User: Here is a 64-residue helical minibinder against a HEPN domain-containing protein from Candidatus Verstraetearchaeota.

Target: MIDHGEKIEFSIRRALSLLERLSELKEDQWDISAYKNALLARMEIQYIMAVIRLKTNNSLRTTARSKINAHAAVQLLKSLLAAPISEKTLDSLSQVDLFLGRFILSMRRRLDRNQKYRI

Starting design: DLEELFESFKKLAKIASDKDARKFLSYIQERYTEFKSSDFFSPSEKEEIKRRFEEFSELIKKKQ

Predicted complex (target, then binder):
């Protein structure tokens, strides 16, 4: 059977690619495409978390309360590629998930504001 | 890309316990709500996402 660690590494690399592209955008560059990519990135992160939960028989925890920025989220994903999968992996991914949730909300609010004033 | 993620979640849900599969449905439901409530997606895109969400939801219901 394929090692779940190898599948997770591939998925982390895909999420990292998406997040790096998003982190390079300034707020005036947030468009519908960026918003869609942020949604995809969050689904990818949540998929990775689901895989790890099954592999470690771990429940999702609410211990990750640090508010991180895009640069920190990218660094967390990079550090996960260098480390064995553990319960710390799930905590780090949970922080990235929380960041993406706030990021998506901010992007949506900006896009809604722009659309409202396009008259 | 989105199609690939739905298929990946479906494969994972098939091997998961009913409890874990319901948690995966919760993740997908949140994303679907964001897609559905947005004016940024075309009617065609929303219909495709709806179809895929309903397919995933039915898969989870059948595990009970």
């Amino acid at each position: 059977m394929i090692d779940h660690g190898e599948k997770i590494e591939f998925s982390i690399r895909r999420a990292l690619s998406l997040l790096e592209r998003l982190s390079e955008l300034k707020e005036d560059q947030w468009d519908i495409s960026a918003y869609k990519n942020a949604l995809l990135a969050r689904m990818e992160i949540q998929y990775i978390m689901a895989v790890i939960r099954l592999k470690t028989n771990n429940s999702l925890r609410t211990t990750a309360r640090s508010k991180i920025n895009a640069h920190a989220a990218v660094q967390l994903l990079k550090s996960l590629l260098a480390a064995p999968i553990s319960e710390k992996t799930l905590d780090s991914l949970s922080q990235v998930d929380l960041f993406l949730g706030r990021f998506i909300l901010s992007m949506r609010r900006r896009l809604d504001r722009n659309q409202k004033y396009r008259i | 890309d989105l199609e690939e993620l739905f298929e990946s979640f479906k494969k994972l849900a098939k091997i998961a316990s009913d409890k874990d599969a319901r948690k995966f449905l919760s993740y997908i439901q949140e994303r679907y709500t964001e897609f559905k409530s947005s004016d940024f997606f075309s009617p065609s895109e929303k219909e495709e996402i709806k179809r895929r969400f309903e397919e995933f939801s039915e898969l989870i219901k059948k595990k009970q």

How does the binder sit?

Model: The structures and outcomes here all come from computational prediction, and none is measured. The binder's first helix lays L2, L5, S8, F9 and L12 along a target helix bearing L40, M43, E44, Y47 and A50. Its second helix adds F24, Y27 and R31 along the stretch from the target's L54 back to R42. A following loop sets F40 and F41 against the target's I32, Y35, L39 and L111. Salt bridges join binder E4 to target R14 and binder E45 to target K36.

User: Is the predicted effect of A16F on the binder's affinity enhancing, neutral or detrimental?

Model: Detrimental. The binder's A16 sits in the loop after the first helix, against the target's L54. With phenylalanine there, no reliable pose emerges. The ring may be too bulky for a spot that a methyl group fills. The starting design remains the incumbent, the best so far, on which each mutant is built and against which it is judged.

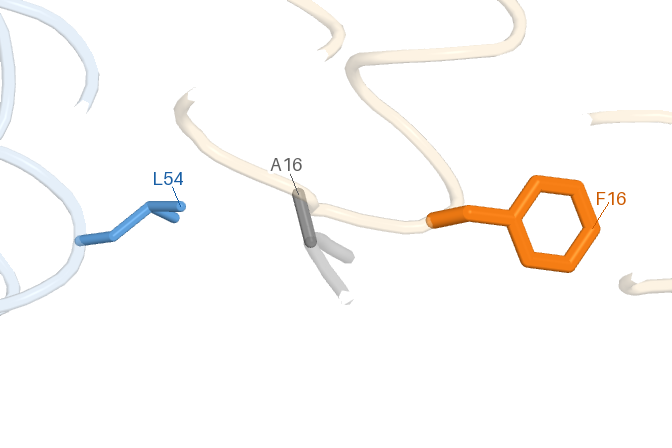
A16F laid onto the earlier pose beside target L54, with the old side chain gray, the new one orange and target residues blue. Throughout, dashed lines are the polar contacts of just the one model drawn; a bond that most other predictions lack is treated as absent in the text.

User: Does predicted binding rise after L2M/E4L?

Model: No, it falls sharply. In the first helix, L2 rests on the target's M43 and E4 pairs with its R14. Leucine cannot keep that salt bridge, which is a plausible cost, but the mutant has no dependable pose and the two edits cannot be separated.

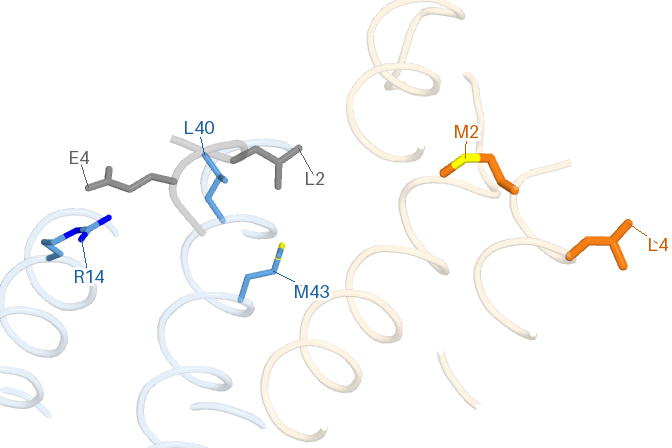
L2M/E4L laid onto the earlier pose, with target R14, L40 and M43.

User: In which direction does L2I/S38G push modelled binding?

Model: Steeply downward. Isoleucine changes the shape of the side chain facing the target's M43, while glycine replaces a loop serine that only grazes the target's Y35 and R108. Glycine might loosen the loop carrying the binder's F40 and F41, though without a trustworthy pose that is conjecture.

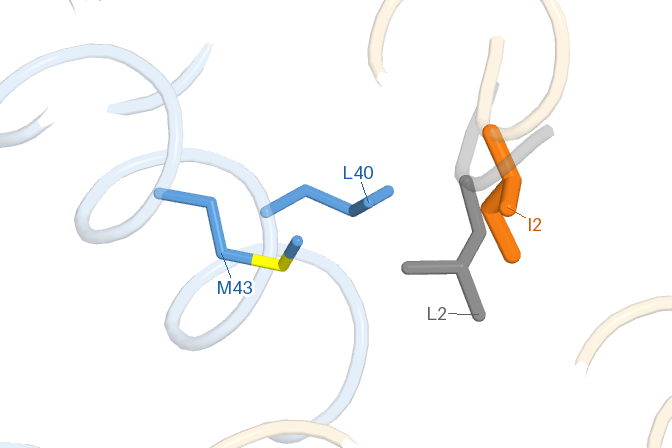
L2I with target L40 and M43.

User: Is F9Q/Y27T expected to make this binder stickier to the target?

Model: No, less sticky. F9 in the first helix lies against the target's Q46 and Y47, and Y27 in the second against its Q46 and L60. The mutant's placement is uncertain. Trading two rings for smaller polar side chains probably gives up useful packing.

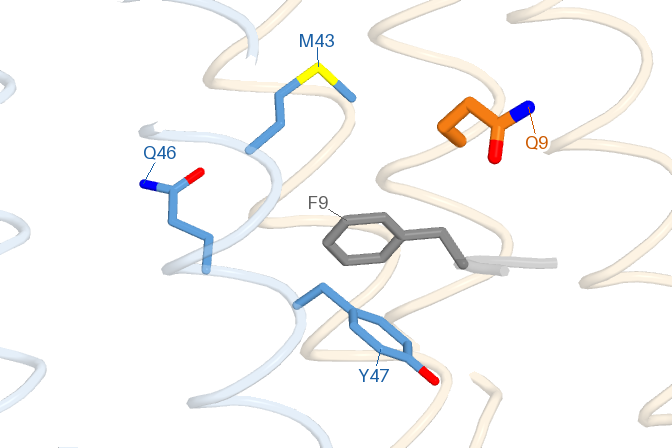
F9Q laid onto the earlier pose, with target M43, Q46 and Y47.

User: How would you classify the predicted effect of L5V/F40Y on affinity?

Model: Strongly enhancing. The loop's F40 nestles among the target's I32, Y35, L111 and D112. Tyrosine keeps a ring there and adds hydrogen bonds to the target's D112 and Q115 and to the backbone of L111 and D112. In the first helix, V5 keeps the leucine's contacts with target M43 and E44 but lets go of L40. The binder's F35 also gains a contact with M43.

A hydroxyl meeting the polar rim of a greasy patch is an appealing explanation, although neither edit appears alone. Both carry forward in the new incumbent.

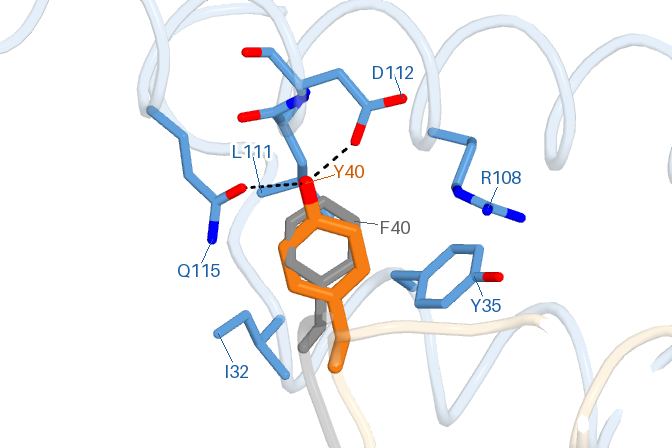
F40Y with target I32, Y35, R108, L111, D112 and Q115.

User: Does computed binding go up after V5R/S38W?

Model: No, it drops a long way, despite new contacts. R5 forms a salt bridge with the target's E44 but also brings its positive charge near R14. W38, far larger than the serine, spreads over the target's I32, Y35, R108 and L111 and hydrogen-bonds to D112.

Meanwhile the binder's Y40 loses target Y35, and its L2 and F35 lose M43. Charge repulsion, or tryptophan crowding the tyrosine's site, may outweigh the additions.

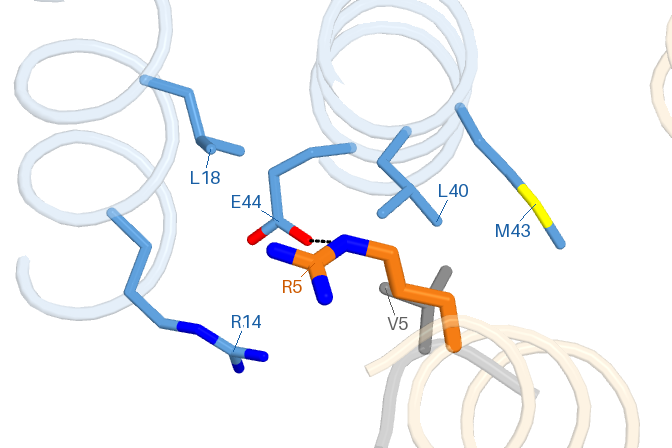
V5R with target R14, L18, L40, M43 and E44.

User: Which way does A16L/Y40D move predicted binding?

Model: Far downward, with no credible pose. Leucine adds bulk beside the target's L54. Aspartate removes the ring that covers the target's I32, Y35 and L111, and would put a negative charge near its D112. Either edit could contribute.

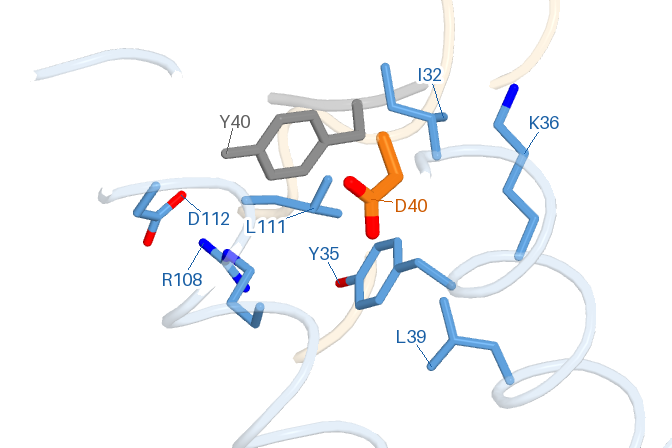
Y40D laid onto the earlier pose, with target I32, Y35, K36, L39, R108, L111 and D112.

User: Does Y40I make the binder stickier in the prediction?

Model: No, much less sticky. This single edit isolates the loop tyrosine, and without it the complex has no convincing pose. Isoleucine is hydrophobic but has neither a flat ring nor a hydroxyl for the target's D112 and Q115, so greasiness alone seems insufficient here.

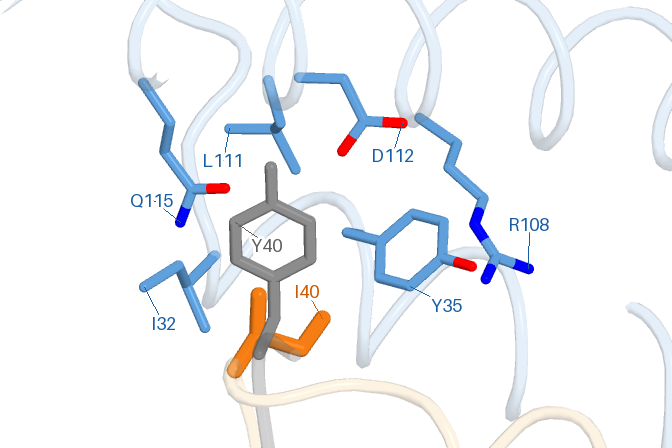
Y40I with target I32, Y35, R108, L111, D112 and Q115.

User: Is L2V/A16E predicted to be enhancing, neutral or detrimental?

Model: Heavily detrimental. Valine shortens a side chain that reaches the target's L40 and M43 in the incumbent, and glutamate brings a charge to its nonpolar L54. No firm pose is available to tell these apart. Every larger replacement for A16 has come in a losing mutant, though only phenylalanine stands alone.

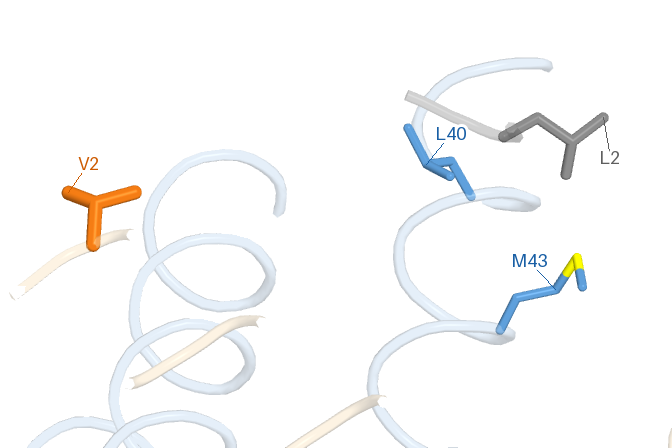
L2V laid onto the earlier pose, with target L40 and M43.

User: Does modelled binding rise after S8K/R31F?

Model: Yes, it rises. In the first helix, K8 keeps the serine's contact with target Y47 and adds a salt bridge to E44 and a hydrogen bond to S11. In the second, R31 hydrogen-bonds to the target's Q46 but sits near the like-charged R42. F31 gives up both the bond and the charge, and lies against R42, M43 and Q46.

The binder's E34 also switches its salt bridge from target R42 to R108 and bonds to Y35, while its Y27 bonds to target R53. Better charge matching at both edited sites is a likely reason for the gain. This becomes the incumbent, carrying both edits.

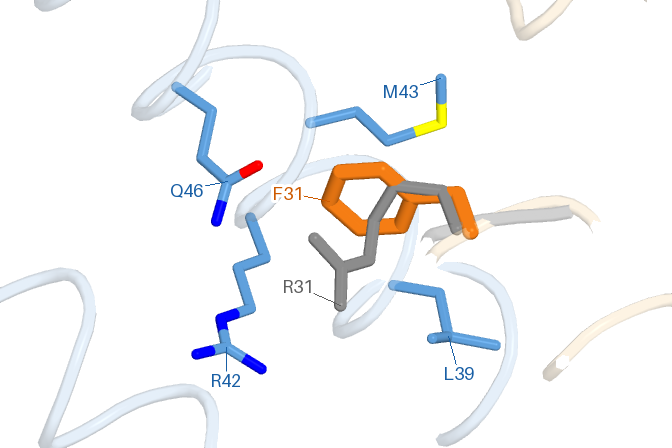
R31F with target L39, R42, M43 and Q46.

User: In which direction does L2I/F31L push expected binding?

Model: Nowhere; it stays about where it is. I2 still touches the target's M43, and L31 meets R42, M43 and Q46 just as the ring does. Position 31 apparently need not be aromatic. The tolerated isoleucine also casts suspicion on the glycine in L2I/S38G, though the background differs. The incumbent is unchanged.

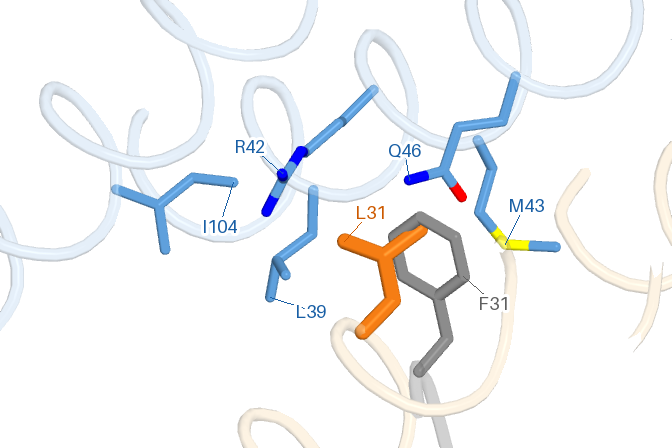
F31L with target L39, R42, M43, Q46 and I104.

User: Is the binder predicted to be stickier with F31M/E34A?

Model: No, less sticky. Both edits lie in the second helix. M31 keeps the target's R42 and M43 and trades Q46 for L39. A34 retains a backbone hydrogen bond to target Y35 but loses the glutamate's salt bridge to R108 and its packing on L39. The binder's S38 also loses its bond to Y35. The missing glutamate is a reasonable suspect, but methionine may share the cost.

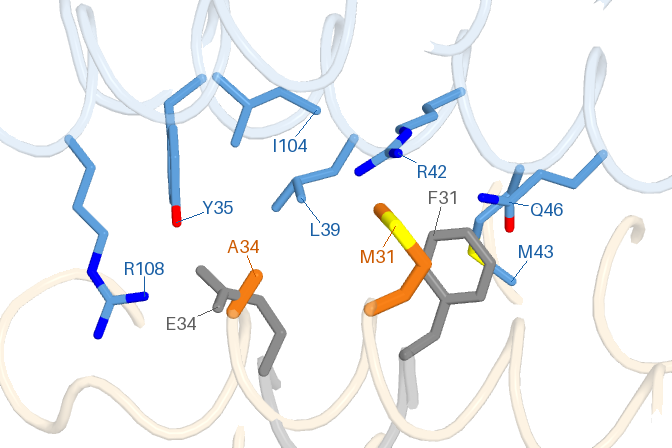
F31M/E34A with target Y35, L39, R42, M43, Q46, I104 and R108.

User: How does the predicted effect of K8Y/F9L classify?

Model: Severely detrimental. In the incumbent, both residues lie against the target's Y47, and K8 also bonds to E44 and S11. The mutant adopts a different pose in which neither new side chain holds a consistent contact. Losing the charge pair and the neighboring ring together may unseat the first helix.

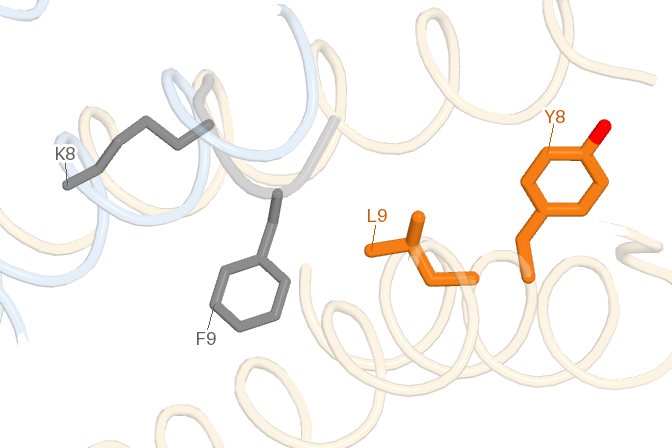
K8Y/F9L, with the old binder laid onto the new pose and no target residues drawn.

User: Does predicted binding increase after F9D/S37H?

Model: No, it falls steeply. F9 rests on the target's Y47, while S37, at the end of the second helix, only brushes its R108. The binder settles elsewhere, and neither D9 nor H37 keeps hold of the target. Aspartate seems a poor substitute for a ring against tyrosine, although every F9 replacement has come with a second edit.

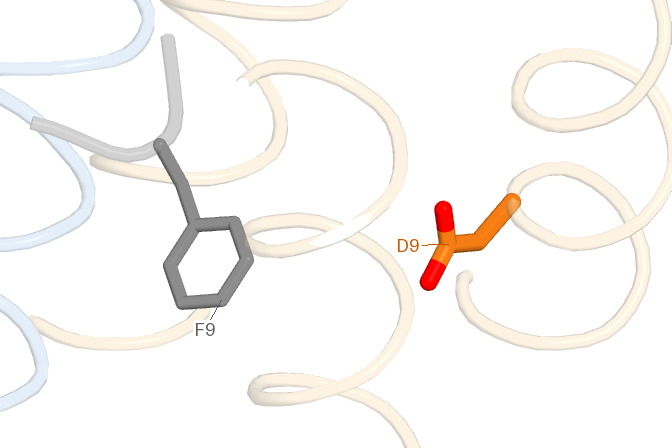
F9D, with the old binder laid onto the new pose and no target residues drawn.

User: Which way does L2F push computed binding?

Model: Upward. At the start of the first helix, leucine touches only the target's M43 in the incumbent, whereas phenylalanine spans K36, L39, L40 and M43. This edit stands alone, so the gain belongs to it, probably because the broader ring covers more nonpolar surface. L2F joins the incumbent.

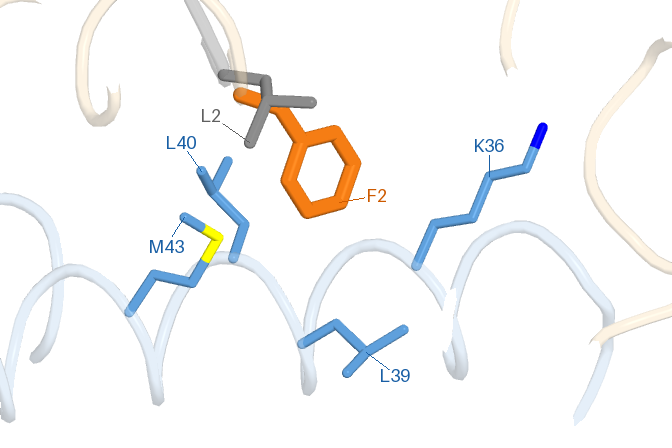
L2F with target K36, L39, L40 and M43.

User: Should K8P/Y27Q make the binder stickier, going by the prediction?

Model: No, far less sticky. P8 loses the lysine's contacts with target S11, E44 and Y47. Q27 loses the tyrosine's hydrogen bond to target R53 and just skims Q46. The pose shifts, and the binder's F2 comes off target L39, L40 and M43. Proline may distort the first helix, though its effect is not isolated.

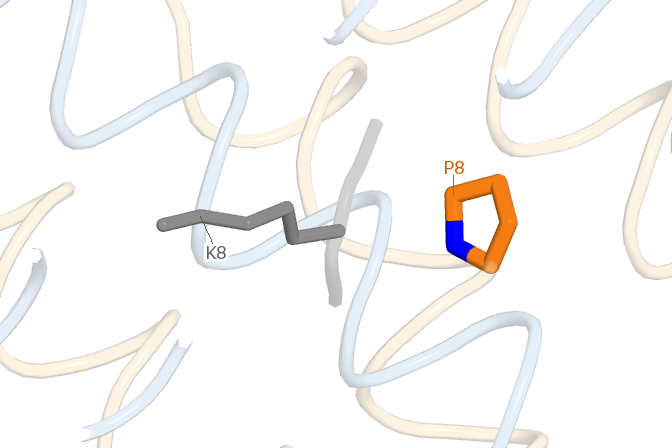
K8P, with the old binder laid onto the new pose and no target residues drawn.

User: Which design comes out best overall?

Model: The one carrying L2F/L5V/S8K/R31F/F40Y. Its modelled interface is confident, and it is predicted to bind far better than the starting design.

Final design: DFEEVFEKFKKLAKIASDKDARKFLSYIQEFYTEFKSSDYFSPSEKEEIKRRFEEFSELIKKKQ

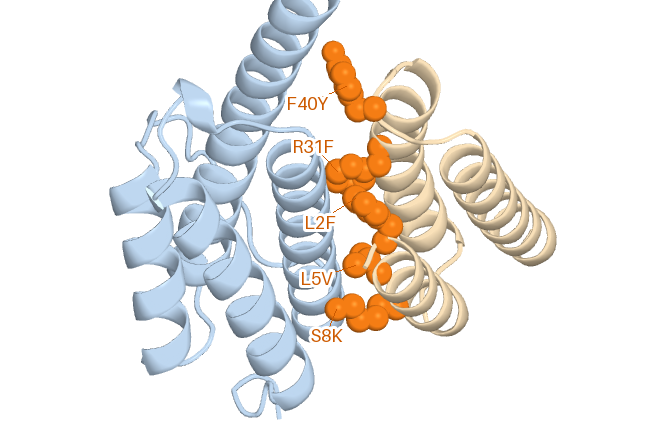
The whole final complex, with the target pale blue, the binder pale orange and side chains that differ from the start as orange spheres.

User: What does this target want from a binder?

Model: The predictions favor nonpolar cover along the target helix from L39 to L54, with polar partners at its edges. The clearest preferences are tyrosine at binder position 40, packing on target I32, Y35 and L111 while bonding to D112 and Q115, phenylalanine at 2 over target L39, L40 and M43, and a small residue at 16 beside target L54.

Evidence from paired edits supports valine at binder position 5, phenylalanine or leucine at 31, and rings at 9 and 27. It also favors matched charges: binder K8 with target E44, binder E34 with target R108 and, more tentatively, binder E4 with target R14.

The predictions argue against removing the ring at 40 or adding bulk at 16. With less certainty, they discourage arginine at 5 or 31 near the target's own arginines, glycine or tryptophan at 38, and proline in the first helix.